# Changing a minibinder against a BppU N-terminal domain-containing protein

The target was a BppU N-terminal domain-containing protein from the Terrabacteria group.

Target sequence: MKKVMFDSEQYPDFTYENNGVGTVKVQVSAANQAFPLEGIEIEISKEINGDEVVFFTGKTNSSGIIDDIYLPAKKGKKDIESASDIIYTTYIITATNPKTNAIKKYDIAVFDGMKIIQPITFSTIS

Starting minibinder sequence: NIFNYEVELDDEEFSPEEKAELQKLFNEYKEYEQKNRGDTSPETQKTALKLFAKFYKAYLAFKSQ

This is the structural model for those sequences.
């Protein structure tokens, strides 16, 4: 297992299957969303062929936000008739607070054509 | 797992009537997600996905207008 940055030429099957685009906004806070947390390290990754593939890294701004993260996603159907028609691509989001070394890790689903907001809450303000 | 999302509905992308409908559908999903957070049963996950599907279908339909 190795950790690498995503390169579409290195993962051709994934790239072919995930030719749509979803959008993610990350919001990080403490104290039940009362206090935005600046400087939180965000990594978005996926295991592909046994590798940990990193698609995004960044830090939250003074409002606790990283906006407009674009990620590959499976193209959805135009006519969604049932739950089984919902097609998405999963990623792992990892949030690290460098002041406390606290880590939050979640599975997220990314949907072609849609923007989601992923809230991440730490239990303490510091 | 049931995904913990929020949504932001842009005034320039959706009319007030569309935003109201989208918010209603998303609230139905969100209420179920919050009530059943941590539940990993297949039935709960399937129900959550059905509620989200109603929201996502409307979202894509309104966005394409």
């Amino acid at each position: 297992m190795k950790k690498v940055m995503f390169d579409s030429e290195q993962y051709p099957d994934f790239t072919y299957e995930n030719n749509g685009v979803g959008t993610v906004k990350v919001q990080v806070s403490a104290a039940n969303q009362a206090f935005p947390l600046e400087g939180i390290e965000i990594e978005i990754s996926k295991e592909i062929n046994g590798d940990e593939v990193v698609f995004f890294t960044g830090k939250t701004n003074s409002s606790g936000i990283i906006d407009d993260i674009y990620l590959p996603a499976k193209k959805g159907k135009k006519d969604i008739e049932s739950a089984s028609d919902i097609i998405y691509t999963t990623y792992i989001i990892t949030a690290t607070n460098p002041k406390t070394n606290a880590i939050k890790k979640y599975d997220i689903a990314v949907f072609d054509g849609m923007k989601i907001i992923q809230p991440i809450t730490f239990s303490t303000i510091s | 797992n049931i995904f913990n999302y929020e949504v932001e509905l842009d005034d320039e992308e959706f009319s007030p009537e569309e935003k109201a409908e989208l918010q209603k559908l998303f609230n139905e999903y969100k209420e179920y997600e919050q009530k059943n957070r941590g539940d990993t049963s297949p039935e709960t996950q399937k129900t959550a996905l059905k509620l989200f599907a109603k929201f996502y279908k409307a979202y894509l339909a309104f966005k394409s207008q």

All structures were computer models, and their effects on binding were predicted from the modelled interfaces rather than measured.

## Y59F

Y59F, in the binder's second helix, was predicted to leave binding essentially unchanged. Tyr59 had rested against the target's Met114, and phenylalanine, the same ring without a hydroxyl, met both Met114 and Gly113. Elsewhere, the binder's Ile2 gained contacts while its Glu6, Glu8 and Phe52 lost some, so the differences may have cancelled. The starting design remained the template, the leading design on which the next candidate was built.

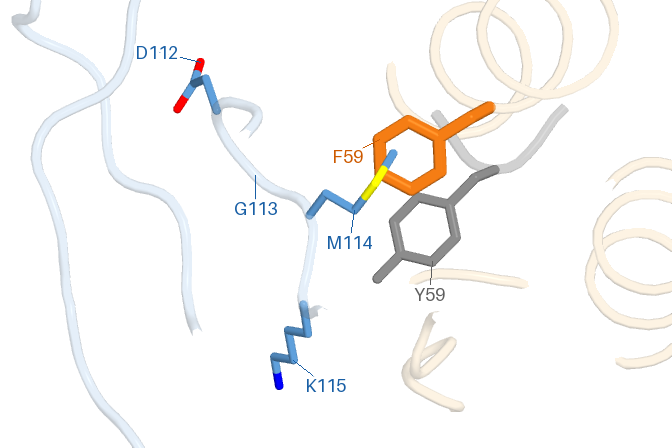
Y59F near the target's Gly113 and Met114, with the old side chain in gray, the new one in orange and target residues in blue. In every panel, a dashed line is a polar contact in that particular model; the description keeps to bonds found in a majority of the models.

## Y5F

With Y5F, in the binder's N-terminal loop, the modelled interface improved. Tyr5 had hydrogen-bonded to the backbone of the target's Ala109 and touched Ala109, Phe111, Ile116 and Gln118. Phenylalanine gave up that bond and settled among Phe111, Met114 and Ile116, all nonpolar. The binder's Ile2 also reached the target's Thr90, Asp107 and Ile108, although some contacts elsewhere lapsed. A ring with no polar group to satisfy probably suited this greasy patch better. This candidate became the template.

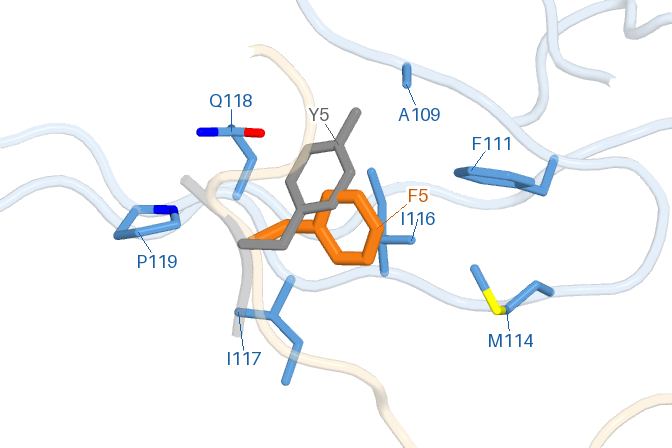
Y5F among the target's Ala109, Phe111, Met114, Ile116 and Gln118.

## E8L

E8L, in the binder's strand, was predicted to diminish binding. Leucine kept the backbone hydrogen bond to the target's Lys115 and the contacts with Lys115 and Ile117. It could not reproduce Glu8's salt bridge to the target's Lys25, though it removed a negative charge from near the target's Asp67. The binder's Asp10 also lost a salt bridge to Lys115. These losses may have mattered in this template, without showing that the position always needs an acid. Glu8 was retained.

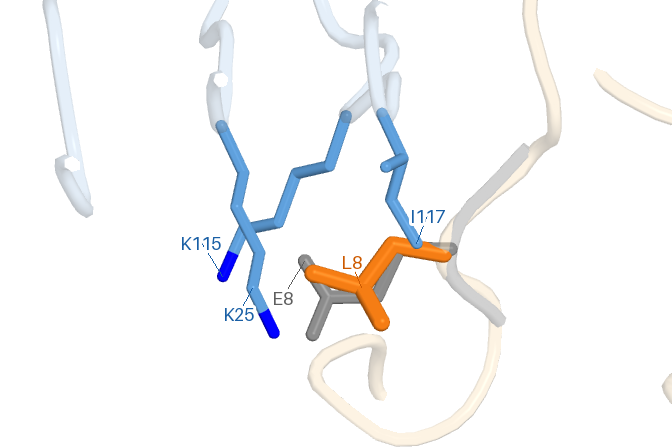
E8L beside the target's Lys25, Lys115 and Ile117.

## L60Y

The candidate carrying L60Y, in the second helix, was expected to be a stronger binder. Leu60 had touched the target's Ile80. Tyrosine instead lay against Gly76 and Lys78 and hydrogen-bonded to the backbone of Asp112. Nearby, the binder's Tyr56 gained a hydrogen bond to the backbone of the target's Lys77, while its Phe5 and Tyr56 lost touch with Met114. A long, rigid side chain with a polar tip plausibly helped by bridging two target loops. The template now carried Y5F+L60Y.

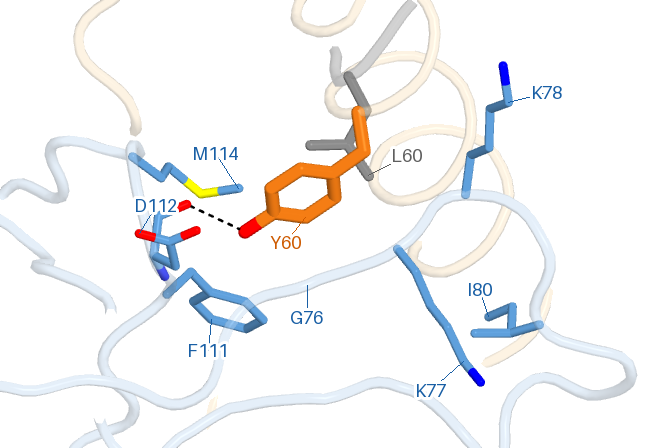
L60Y with the target's Gly76, Lys77, Lys78, Ile80 and Asp112.

## F55L

The modelled interface deteriorated sharply with F55L, also in the second helix. Phe55 had leaned on the target's Met114, whereas leucine found no lasting partner on the target. The binder's Tyr60 and Ala61 also lost contacts with the target's Gly76 and Lys78, respectively, and new contacts from its Val7 and Ser64 did not compensate. Methionine sits well against aromatic rings, and leucine was probably too short to take the ring's place. The change was dropped.

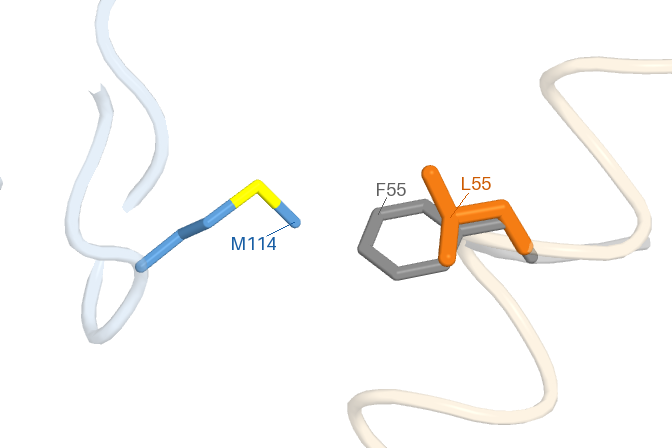
F55L next to the target's Met114.

## D11P

D11P, in the loop after the binder's strand, made no appreciable difference to predicted binding. Neither aspartate nor proline engaged the target consistently. The binder's Tyr56 lost its hydrogen bond to the target's Lys77 backbone, with no evident cost. Proline restricts the backbone, but this loop apparently accommodated it. The template kept Asp11.

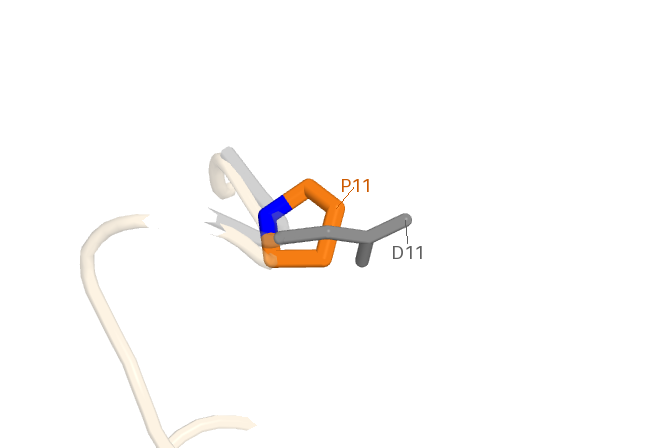
D11P, with no target residue near enough to be drawn.

## A61I

With A61I, late in the second helix, the modelled interface held steady. Alanine already touched the target's Lys78, and isoleucine touched the same residue without finding another. The extra nonpolar bulk seemed to have little to cover beside this flexible lysine, and the change was not kept.

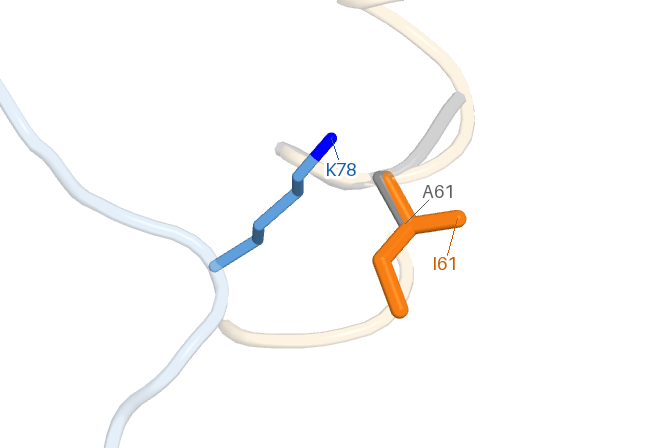
A61I beside the target's Lys78.

## E6I

The E6I candidate was expected to bind much as the template did. The strand residue Glu6 was hydrogen-bonded to the target's Ile117, backbone to backbone. Isoleucine preserved this bond and added a nonpolar contact with Ile117, while the binder's Val7 reached the target's Met114. The main chain was probably doing most of the work at position 6. Glutamate stayed.

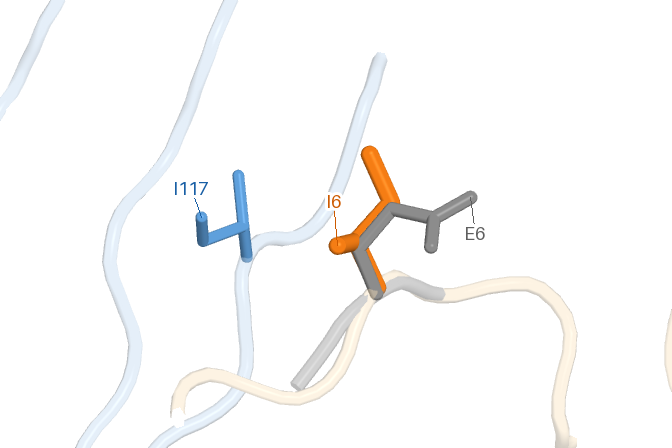
E6I alongside the target's Ile117.

## E8K

E8K reversed a charge on the strand, yet predicted binding hardly moved. In this template, Glu8 formed a salt bridge with the target's Lys115 and touched Lys115 and Ile117. Lysine retained only the backbone hydrogen bond to Lys115, and the binder's Val7 again reached the target's Met114. The salt bridge thus appeared dispensable, which argued against charge alone as the explanation for E8L. The template was unchanged.

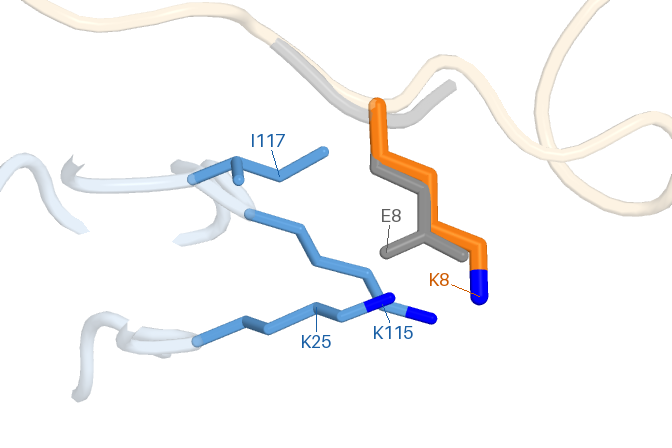
E8K near the target's Lys25, Lys115 and Ile117.

## F5I

F5I, in the N-terminal loop, gave what was expected to be a weaker binder. Phe5 had spanned the target's Phe111 and Ile116, but isoleucine reached only Ile116. Taken with Y5F, this suggested that being nonpolar was not enough: the site seemed to favor the reach and flat face of a plain aromatic ring. Phe5 remained.

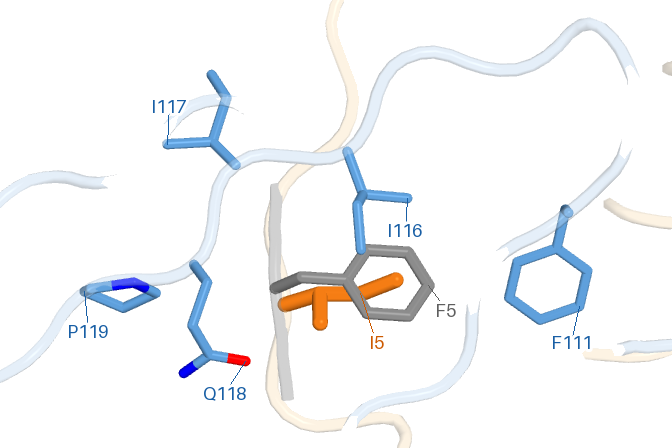
F5I with the target's Phe111, Ile116 and Gln118.

## Y60Q

Y60Q was predicted to diminish binding. Glutamine only grazed the target's Asp112, giving up tyrosine's hydrogen bond to that backbone and its contacts with Gly76 and Lys78. Along the same helix, the binder's Ala53 left the target's Ala83, and its Tyr56 lost hold of Lys77 and Ile87. Since nonpolar leucine and polar glutamine both trailed tyrosine, the combination of ring and hydroxyl was the likely advantage. The template kept Tyr60.

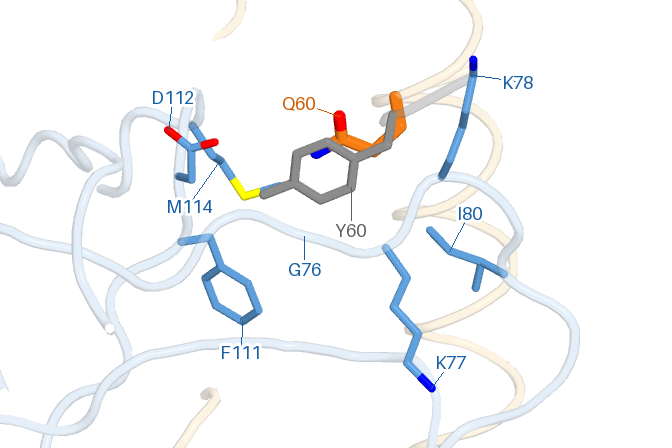
Y60Q near the target's Gly76, Lys78 and Asp112.

## Y59F

Made on the Y5F+L60Y template, Y59F was predicted to boost binding. Here Tyr59 had hydrogen-bonded to the backbone of the target's Gly113. Phenylalanine lost that bond but stayed against Gly113 and Met114, and the binder's Val7 joined it on Met114. A more nonpolar surround for the methionine may have helped, although Val7 had made that contact in other candidates without benefit. The contacts did not fully explain the gain, but the contrast with the first candidate suggested that the effect depended on the rest of the binder. Y5F+Y59F+L60Y became the template.

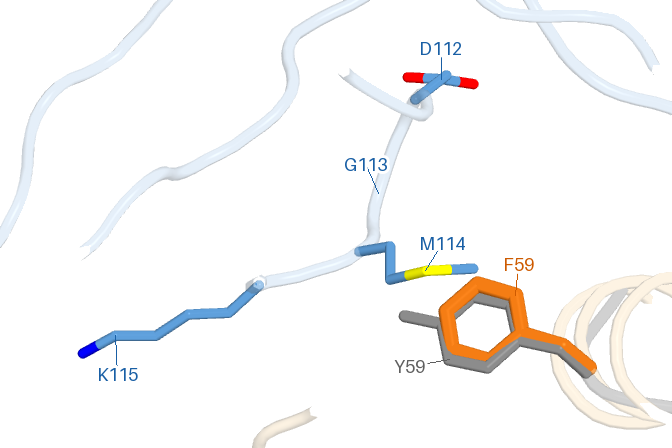
Y59F on the Y5F+L60Y template, beside the target's Gly113 and Met114.

## K50R

The modelled interface neither improved nor deteriorated with K50R, in the second helix. Lysine and arginine each merely brushed the target's Ala83. Exchanging one long, positive side chain for another at the rim probably gave the target nothing new, and Lys50 was left in place.

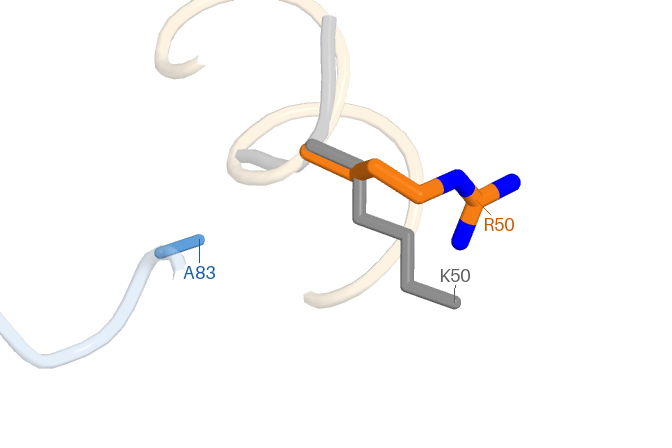
K50R near the target's Ala83.

## A61V

A61V had a negligible effect on predicted binding. Valine touched the target's Lys78 as alanine had, and the binder's Ser64 gained a hydrogen bond to that lysine. As with isoleucine, a branched side chain seemed to fit at this helix position without contributing more. It was not carried forward.

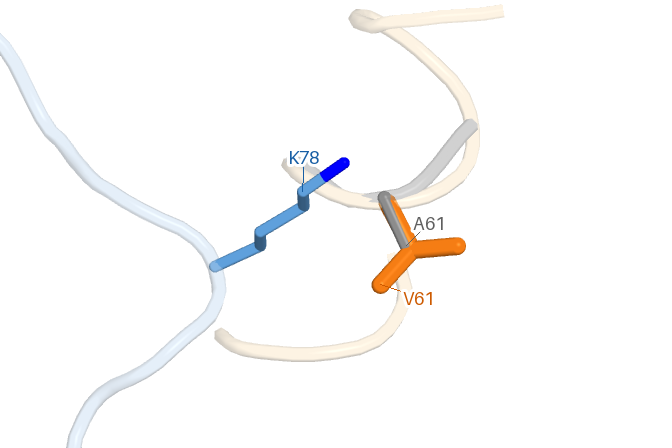
A61V next to the target's Lys78.

## F55Y

With F55Y, the candidate was expected to be on a par with the template. Tyrosine maintained the ring's contact with the target's Met114, though the binder's Val7 slipped away from that residue. Set beside the large penalty for leucine, this pointed to the aromatic ring as the important feature and the hydroxyl as incidental. Phe55 stayed.

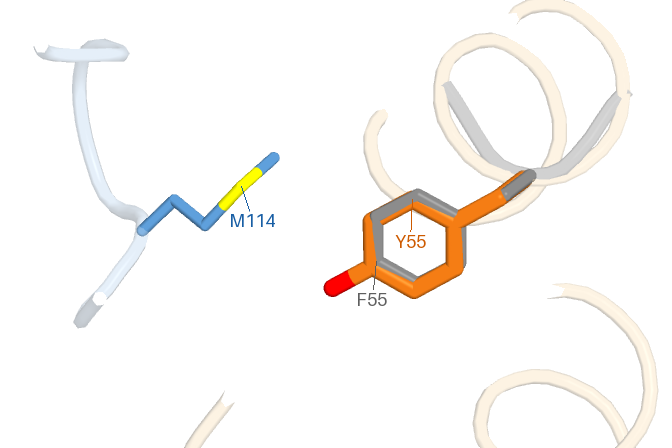
F55Y against the target's Met114.

## F3Q

The modelled interface deteriorated with F3Q, in the N-terminal loop. Phe3 had nestled against the target's Tyr88, Ala109 and Phe111, and glutamine replaced all of this with a hydrogen bond to Gln118. The binder's neighboring Ile2 also came away from the target's Thr90, Asp107 and Ile108. The ring probably anchored the whole end of the chain, a role that an exposed polar bond could not fill. The change was discarded.

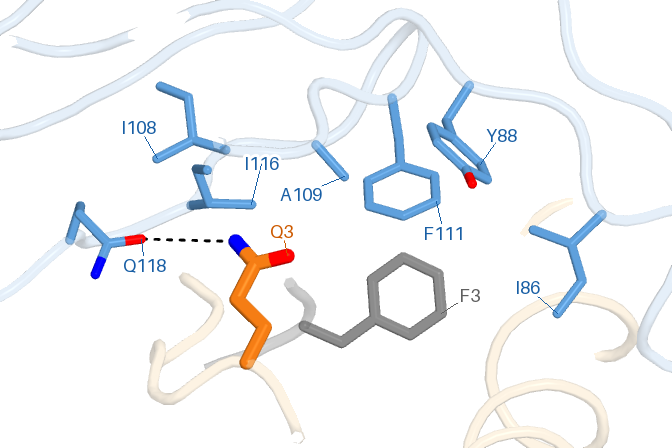
F3Q among the target's Tyr88, Ala109, Phe111 and Gln118.

## E6L

Predicted binding stayed level with E6L. In this template, the strand's Glu6 both touched the target's Ile117 and hydrogen-bonded to it through the backbone, and leucine did the same. The similar showing of glutamate, isoleucine and leucine supported a mainly backbone role for the position. The template kept glutamate.

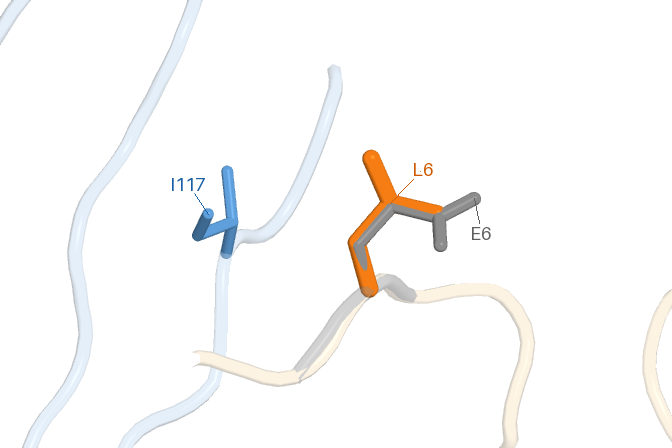
E6L beside the target's Ile117.

## E8V

E8V left the modelled interface comparable to the template's. Valine gave up the salt bridge to the target's Lys115 but kept the backbone hydrogen bond and the contact with that residue. It also touched Ile117, which the binder's Glu6 ceased to do. Lysine and valine were therefore both tolerated, while leucine, tested on an earlier template, was not, a difference the contacts left unresolved. Glu8 remained.

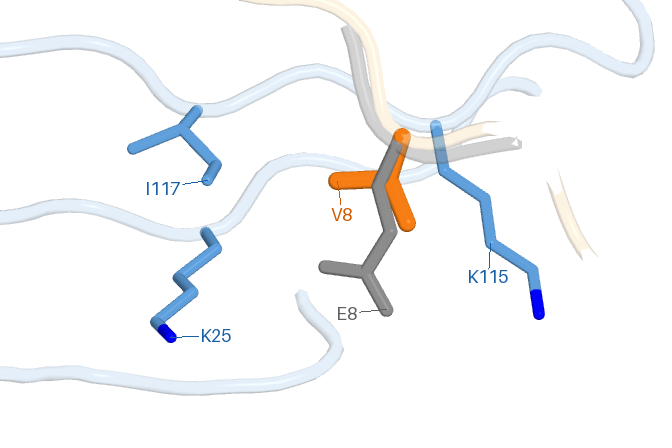
E8V with the target's Lys25, Lys115 and Ile117.

## S64Y

S64Y, near the binder's C-terminus, was predicted to neither boost nor diminish binding. Serine had only skimmed the target's Lys78. Tyrosine made a hydrogen bond to the target's Asp112, but the binder's Tyr56 lost its bond to the Lys77 backbone, so the exchange may have been even. The change was not adopted.

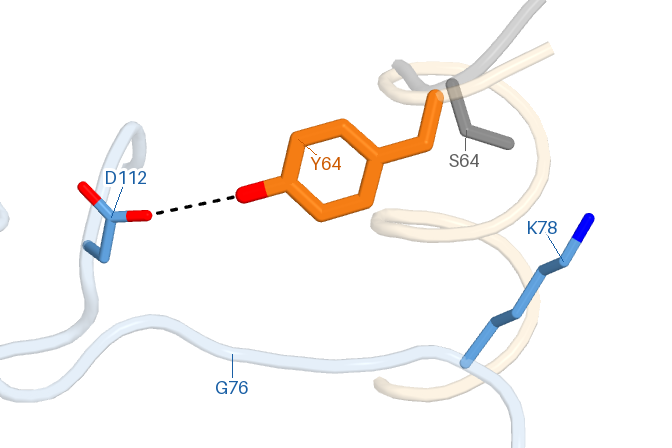
S64Y near the target's Gly76, Lys78 and Asp112.

## The final design: Y5F+Y59F+L60Y

The best design overall carried Y5F+Y59F+L60Y. It was expected to be a far stronger binder than the starting design, and its interface was modelled with confidence.

Final sequence: NIFNFEVELDDEEFSPEEKAELQKLFNEYKEYEQKNRGDTSPETQKTALKLFAKFYKAFYAFKSQ

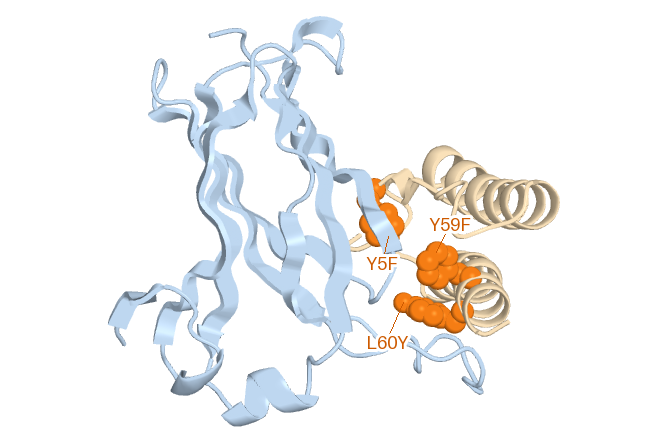
The whole final complex, with the target in pale blue, the binder in pale orange and the side chains that differ from the start as orange spheres.

## What this target wants from a binder

The predictions favored aromatic rings around the target's Phe111 and Met114. In the binder's N-terminal loop, phenylalanine at position 3 covered Tyr88, Ala109 and Phe111, and phenylalanine at position 5 spanned Phe111 and Ile116. In the second helix, position 55 did best with a ring against Met114, either phenylalanine or tyrosine. Position 59 favored phenylalanine once Phe5 and Tyr60 were present. Position 60 favored tyrosine, which lay along the target's Gly76 to Lys78 loop and hydrogen-bonded to the Asp112 backbone.

The binder's Leu49, Phe52, Ala53, Tyr56 and Lys57 together covered the target's Ile80, Ala83, Ile86 and Phe111, but they were never varied, so their preferences remained untested. Binder positions 6 and 8 paired with the backbone of the target's Ile117 and Lys115, and no replacement there outdid glutamate. The changes at peripheral positions 11, 50, 61 and 64 offered no predicted gain.

Above all, the predictions argued against replacing the interface rings with smaller aliphatic or polar side chains: leucine at position 55 most strongly, but also isoleucine at 5 and glutamine at 3 or 60. Leucine at position 8 was also disfavored in the one template where it was tried. Extra hydrogen bonds were no guarantee of progress, and the models preferred a well-placed ring on the target's nonpolar surface.